Side-chain substitutions in a nanobody against a START-like domain protein

The target was a START-like domain-containing protein from Bacteroidota.

Target sequence: MDRKKFKVEFLFRASPKIVYSFLSTPDNLTRWFCDDCNLVDGQFSFDWEGNEEIAFLLESQEDSYLRLQWEDFPDEYLEYKMSRSEVTAETILEITAFCDEDEVEEEKDFWATQMESLRRAMGG

Starting nanobody, numbered sequentially along the chain: EVQLVESGGGLVQPGRSLTLSCAASGFRFSRYYMGWYRQAPGKQRELVAAITPKHTNYADSVKGRFTISRDNAKNSIYLQMNSLRPEDTALYYCAAGRIFHEYDYWGQGTQVTVSS

Co-folded model of the target and the binder:
């Protein structure tokens, strides 16, 4: 099964600055993404039920762009890109990620669920 | 249909050894993080050991005594438990998940009882 790069987009009322902060700071990430999080010298550690997973912050531009490289799969990445919609003034968040070819629709559904959690965290 | 089936539990005396097995089916085994969790009566479920493509991780309480291993050809993980103690008594669960997900799949568990 080939690994496939895929993209999904979501809209938020929150500004790119707020969305960026919820994607990039440990305190905000634990409100929606993971159980615990640390960031030291460009290295994230994420925890789910005691299992720690490592990602390296490869590239970032404040309020607009993040790319994370997974330690366990260094040829793959998670990328967040933020911009304003010209029509609605909402924030457009584009997510680029990788999965097995037969899991693409399931992964898109997973991200939709995660983005609903993110939306709730930003509004609460 | 994804299934995780644990086996190898039982009653053993303190200080003895036991090997747990977990057979997996219904997903691409080599791309999943796998782990063993345990739950004793009245306690929360806790990590025992996890295995990824690049490393293993152990709870402090089992380091040096337990070893997790993985056989991709048999779609299985194992837990070798040495120097068993009464506090290791618990229901042991196998779990599987994709990277940076919560664990997606859980087995029914196999009981380990350590007692004289």
């Amino acid at each position: 099964m080939d690994r496939k790069k895929f993209k999904v987009e979501f809209l938020f009322r929150a500004s790119p600055k707020i969305v960026y902060s919820f994607l990039s700071t440990p305190d905000n990430l634990t409100r929606w993404f993971c159980d615990d999080c640390n960031l030291v010298d460009g290295q994230f550690s994420f925890d789910w039920e005691g299992n720690e997973e490592i990602a390296f912050l490869l590239e970032s531009q404040e309020d607009s762009y993040l790319r994370l490289q997974w330690e366990d799969f260094p040829d793959e990445y998670l990328e967040y890109k933020m911009s304003r919609s010209e029509v609605t003034a909402e924030t457009i968040l584009e997510i680029t990620a990788f999965c097995d070819e037969d899991e693409v629709e399931e992964e898109k559904d997973f991200w939709a669920t995660q983005m609903e959690s993110l939306r709730r965290a930003m509004g609460g | 249909e994804v299934q995780l089936v644990e086996s190898g539990g039982g009653l053993v005396q303190p200080g003895r050894s036991l090997t747990l097995s977990c057979a997996a089916s219904g997903f691409r085994f080599s791309r999943y993080y796998m782990g063993w969790y345990r739950q004793a009566p009245g306690k929360q479920r806790e990590l025992v050991a996890a295995i990824t493509p690049k490393h293993t991780n152990y709870a402090d309480s089992v380091k040096g005594r337990f070893t997790i291993s993985r056989d991709n050809a048999k779609n299985s993980i194992y837990l070798q438990m040495n120097s068993l103690r009464p506090e290791d008594t618990a229901l042991y669960y196998c779990a599987a998940g994709r990277i940076f997900h919560e664990y997606d799949y859980w087995g029914q568990g196999t009981q380990v009882t350590v007692s004289s």

All structures and binding changes described here were computational predictions, and none was checked by experiment.

The first variant, A50R+E102L, scored far above the starting nanobody and became the current lead. In CDR2, Ala50 had only grazed the target's Asn51, whereas Arg50 hydrogen-bonded to Asn51 and the Glu52 backbone and formed a salt bridge with Glu53. In CDR3, Leu102 kept the packing against target Trp48 and added Asn51. Gaining a positive charge and shedding a negative one probably both suited this acidic surface.

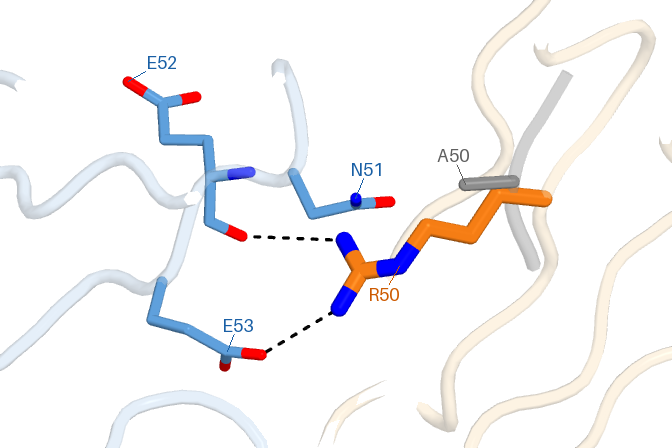
A50R beside target Asn51, Glu52 and Glu53, with the old side chain in gray, the new one in orange and target residues in blue. Only one of the repeated predictions is pictured each time, with dashes for its possible hydrogen bonds; the text counts only contacts that most of the models share.

With Y33M+R98L, predicted affinity decreased sharply. The lead's Tyr33 had hydrogen-bonded to target Glu53 and Asp72 and rested against Phe73, while its Arg98 formed salt bridges with the target's helical Glu103, Glu106 and Glu107. Neither hydrophobic replacement can make such polar bonds, a plausible cause, although the variant could not be placed reliably on the target.

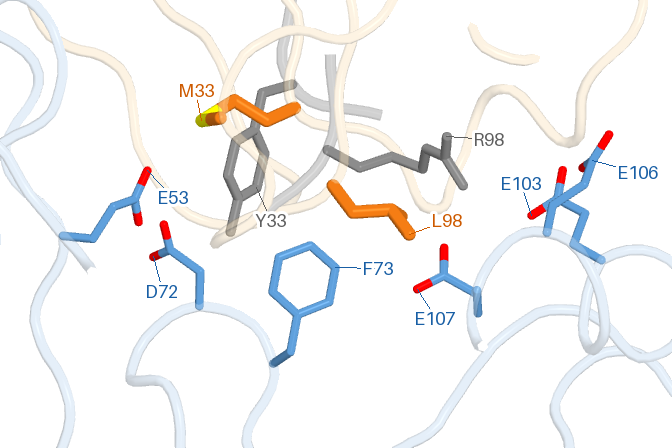
Y33M+R98L with target Glu53, Asp72, Phe73, Glu103, Glu106 and Glu107.

Y33F+P53G scored far below the current lead and gave no dependable model of the complex. Phenylalanine retains Tyr33's ring but lacks its hydrogen-bonding hydroxyl. Glycine removes the proline ring that lay against target Asp72 and Phe73, and may loosen CDR2. Either loss could have been responsible.

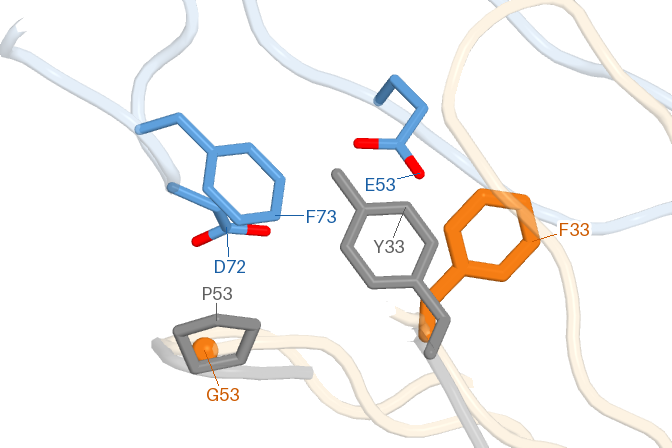
Y33F+P53G near target Glu53, Asp72 and Phe73.

Y33S+R98H made the modelled interaction much weaker, again leaving the binding geometry uncertain. Serine is probably too short to reach Tyr33's partners, and the mostly neutral histidine is a poor stand-in for arginine beside the target's glutamates. Their separate costs could not be told apart.

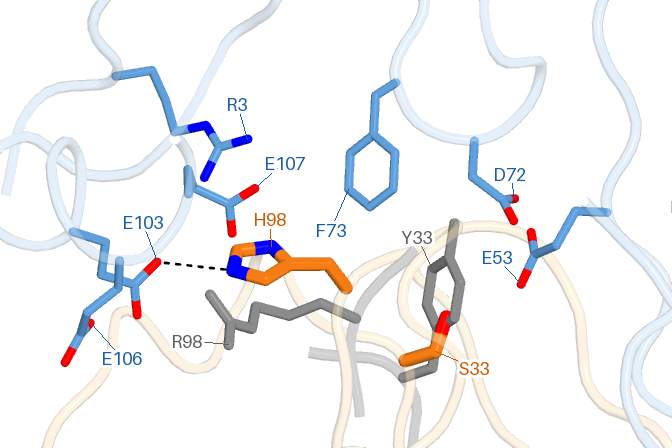
Y33S+R98H among target residues including Glu53, Asp72, Glu103, Glu106 and Glu107.

For F100G+H101P, predicted affinity fell steeply. The lead's Phe100 had sat among target Phe33, Trp48, Trp70, Phe110 and Trp111, and its His101 had hydrogen-bonded to target Glu107 and touched Phe110. No trustworthy complex emerged, so neither substitution could be singled out. Proline may have distorted CDR3 as well as removing the histidine's contacts.

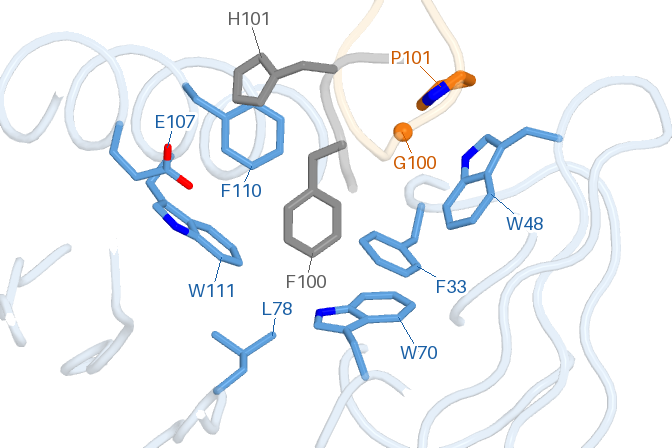
F100G+H101P with target Glu107 and the aromatic Phe33, Trp48, Trp70, Phe110 and Trp111.

R28K+Y103R scored far below the current lead. In CDR1, Lys28 hydrogen-bonded to the target's Met1 backbone but lost Arg28's packing and salt bridge with Asp100. The binder's Arg103 traded tyrosine's hydrogen bond to target Asn51 for a salt bridge with Glu49. Extra positive charge was apparently not enough to offset the lost contacts.

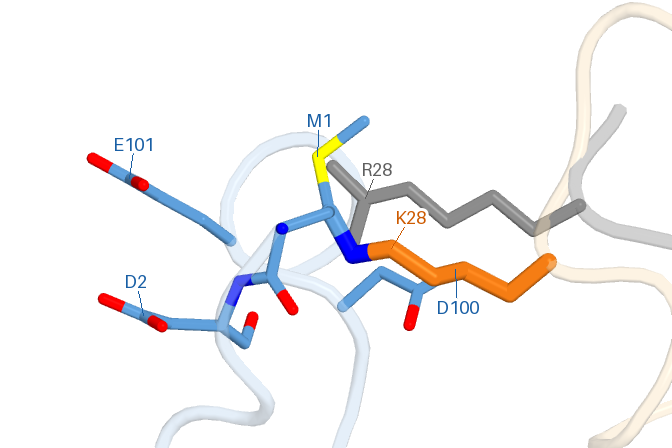
R28K near target Met1, Asp2, Asp100 and Glu101.

The modelled interaction got weaker with S30T+Y32F. Thr30, like the serine before it, only brushed target Phe73. Tyr32 had made marginal contact with target Glu103, and Phe32 found no stable partner. The missing hydroxyl may have mattered, but such faint contacts did not clearly explain the decline.

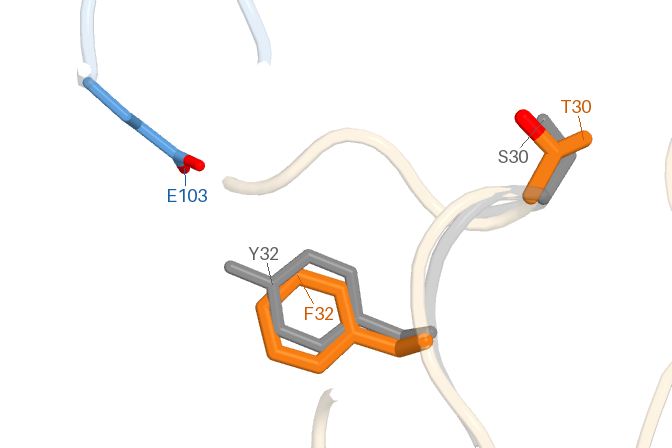
S30T+Y32F with target Glu103.

R31Y+T52M brought a large decrease in predicted affinity. Tyr31 still lay against target Arg3 and Phe73 and avoided Arg31's like-charge approach to Arg3, but gave up the salt bridge to Glu76. Met52 lost threonine's hydrogen bond to target Asp72, and the binder's Lys54 also let go of that aspartate. The lost bonds to acidic residues probably outweighed any relief from repulsion.

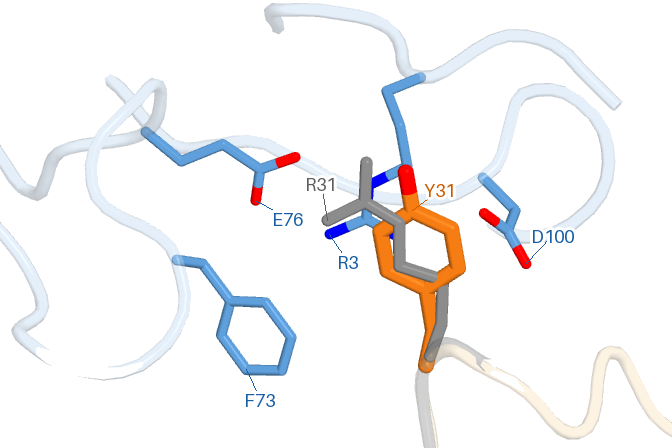
R31Y beside target Arg3, Phe73, Glu76 and Asp100.

S30M+T52H also scored far below the current lead, with no reliable placement on the target. Ser30 had hardly engaged target Phe73, while Thr52 had hydrogen-bonded to target Asp72. A bulky histidine may not fit where threonine did, though methionine could have shared the blame.

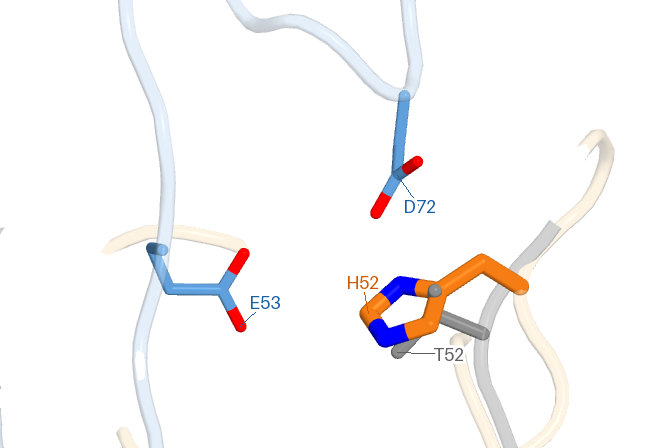
T52H next to target Glu53 and Asp72.

L102R on its own weakened the modelled interaction. Arg102 stayed against target Trp48 and gained a salt bridge with Asp35, but lost leucine's contact with Asn51. Elsewhere, the binder's Lys54 lost its backbone hydrogen bond to target Asp72, and its Arg98 lost the bridge to target Glu103. In this setting, the new ion pair seemed not to repay those losses.

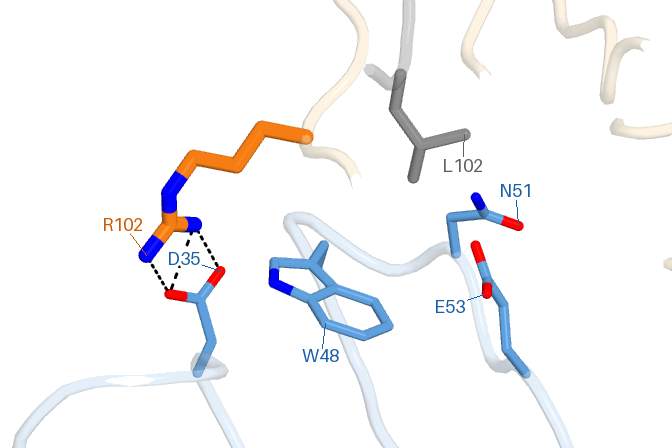
L102R with target Asp35, Trp48, Asn51 and Glu53.

Predicted affinity decreased with R28S+R50F. Ser28 replaced the salt bridge to target Asp100 with hydrogen bonds to that residue and the Met1 backbone. Phe50 still leaned on target Asn51 but could not reproduce arginine's polar bonds to Asn51, Glu52 and Glu53. That loss looked the likelier cause, though the pairing left it unproven.

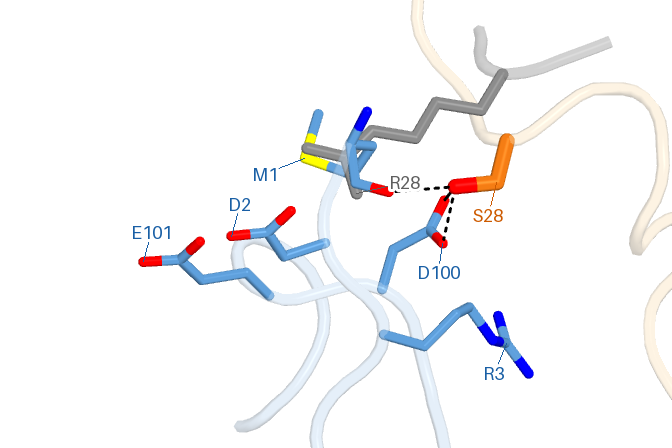
R28S near target Met1, Arg3 and Asp100.

H101G scored far below the current lead. Although its complex could not be modelled with confidence, this single substitution showed that His101 mattered. The loss of its ring against target Glu107 and Phe110, or added freedom at this point in the loop, could explain why.

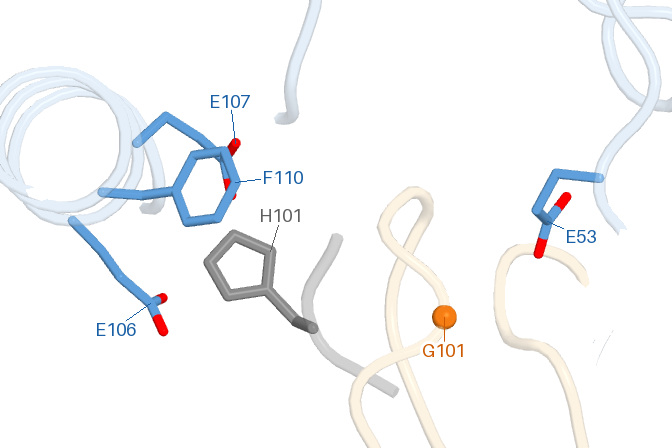
H101G laid onto the current lead's pose, with target Glu53, Glu106, Glu107 and Phe110.

With R28T+L102R, the modelled interaction got stronger, and both substitutions were carried into the current lead. Thr28 hydrogen-bonded to target Asp100 through its side chain and backbone, bonded to the target's Met1 backbone and touched Arg3. Arg102 left leucine's partners, target Trp48 and Asn51, for a salt bridge with Glu107 and contact with Phe110. Because L102R alone had scored lower, the gain pointed to Thr28, by itself or together with Arg102. A short hydroxyl side chain may let CDR1 settle closer to target Asp100.

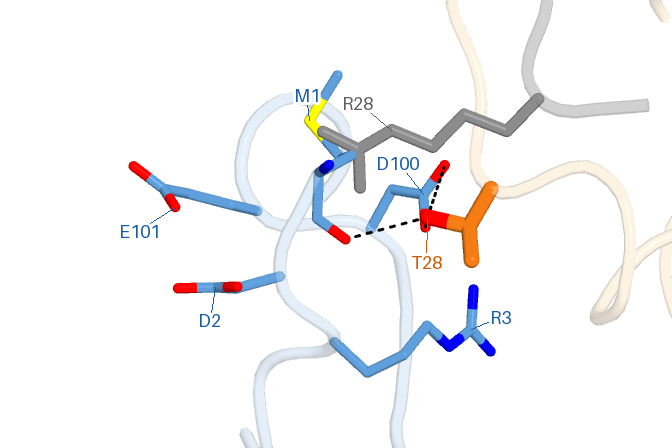
R28T near target Met1, Arg3 and Asp100.

R31N left predicted affinity essentially unchanged and was not kept. Arg31 had formed salt bridges with target Asp75 and Glu76 while sitting close to the positive Arg3. Asn31 kept contact with target Arg3 and hydrogen-bonded to Glu76. Lost attraction and relieved repulsion may have roughly cancelled.

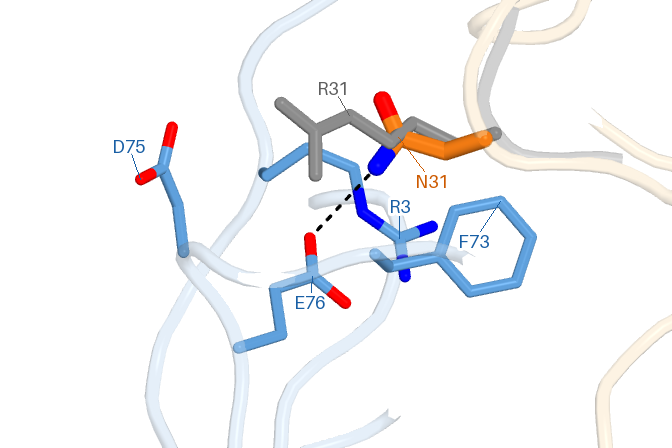
R31N beside target Arg3, Phe73, Asp75 and Glu76.

F100G scored above the current lead and replaced it. Gly100 gave up all of phenylalanine's packing in the target's aromatic cluster, keeping only the backbone hydrogen bond to Glu53. Meanwhile, the binder's framework engaged target Glu49, through a hydrogen bond and packing from Tyr37 and a salt bridge from Arg45. Removing the ring may have let the nanobody seat itself better. The result also suggested that H101P had been the costly half of F100G+H101P, although that pair was tested on a different lead.

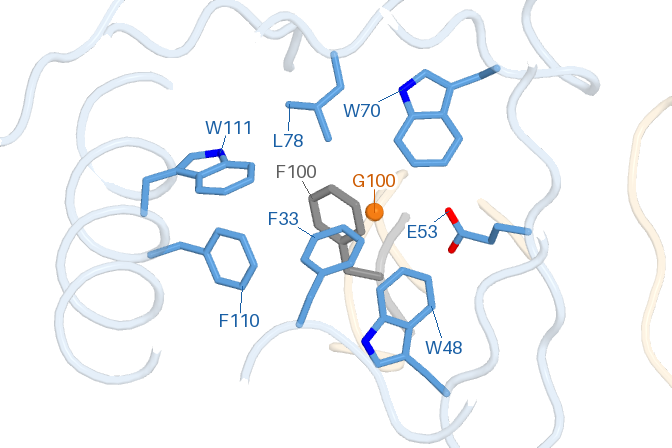
F100G with target residues including Phe33, Trp48, Glu53, Trp70, Phe110 and Trp111.

P53L made the modelled interaction far weaker. Leu53 kept proline's contact with target Phe73 but lost Asp72. The binder's Lys54 also lost its backbone hydrogen bond to that aspartate, and its His55 no longer rested on target Glu71. Proline probably held CDR2 in a shape matching this target loop, which would also fit the result for Y33F+P53G.

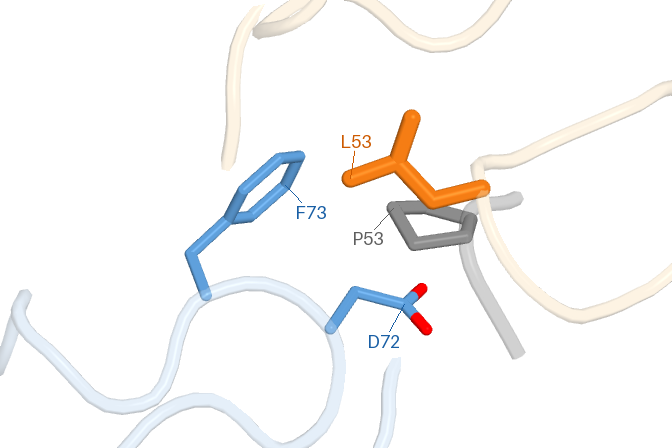
P53L against target Asp72 and Phe73.

R50A, a return to the starting residue, decreased predicted affinity. Arg50 had packed against target Asn51 and Glu52 and hydrogen-bonded to both, whereas alanine scarcely reached Asn51. Arg50 had no salt bridge to target Glu53 in this lead, so its value seemed to involve reach and hydrogen bonding as well as charge.

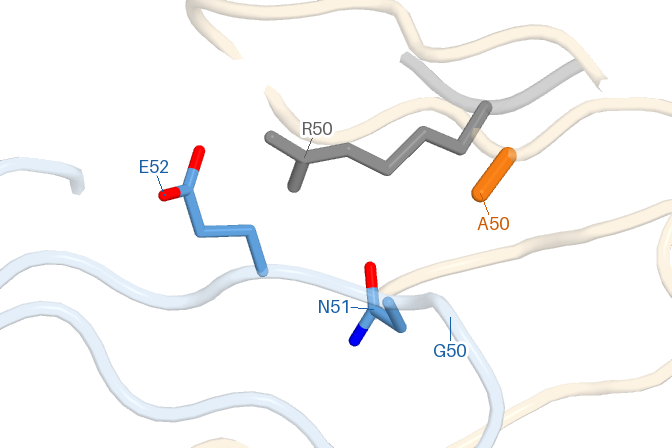
R50A beside target Gly50, Asn51 and Glu52.

The best design overall was therefore the lead produced by F100G. It differed from the starting nanobody by R28T+A50R+F100G+E102R, scored far above it and had a confidently predicted interface.

Final sequence: EVQLVESGGGLVQPGRSLTLSCAASGFTFSRYYMGWYRQAPGKQRELVARITPKHTNYADSVKGRFTISRDNAKNSIYLQMNSLRPEDTALYYCAAGRIGHRYDYWGQGTQVTVSS

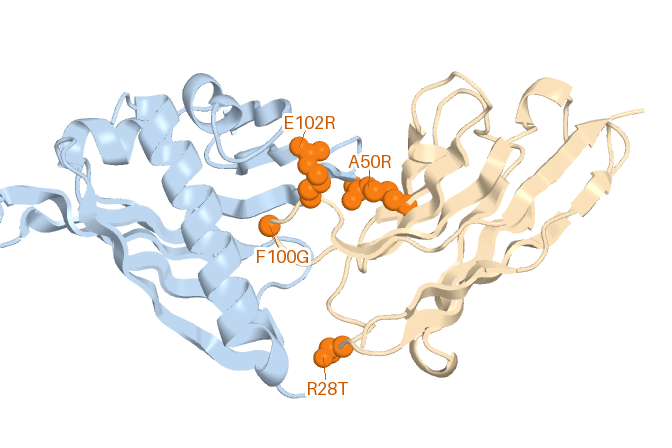
The whole final complex, with the target in pale blue, the nanobody in pale orange and the side chains that differ from the start as orange spheres.

The predictions favored a binder that met this acidic target with well-placed hydrogen bonds and positive charges. The clearest support was for a long, polar arginine at binder position 50 facing target Asn51 and Glu52, a rigid proline at 53 against target Asp72 and Phe73, and histidine at 101 beside target Glu107 and Phe110. Threonine suited position 28, next to target Asp100, and glycine outscored phenylalanine at 100 despite making less contact. Arginine at 102 was favored only in company with Thr28, while position 31 accepted either arginine or asparagine.

The models also favored keeping the binder's hydroxyl-bearing Tyr33 and Thr52 at target Asp72, its Arg98 and Tyr32 by the helical glutamates, and its Tyr103 at target Asn51, though that evidence came only from paired substitutions. The changes to avoid, by these predictions, were replacing Pro53, stripping the side chain from Arg50 or His101, and putting hydrophobic groups where polar ones had bonded to the target's acids.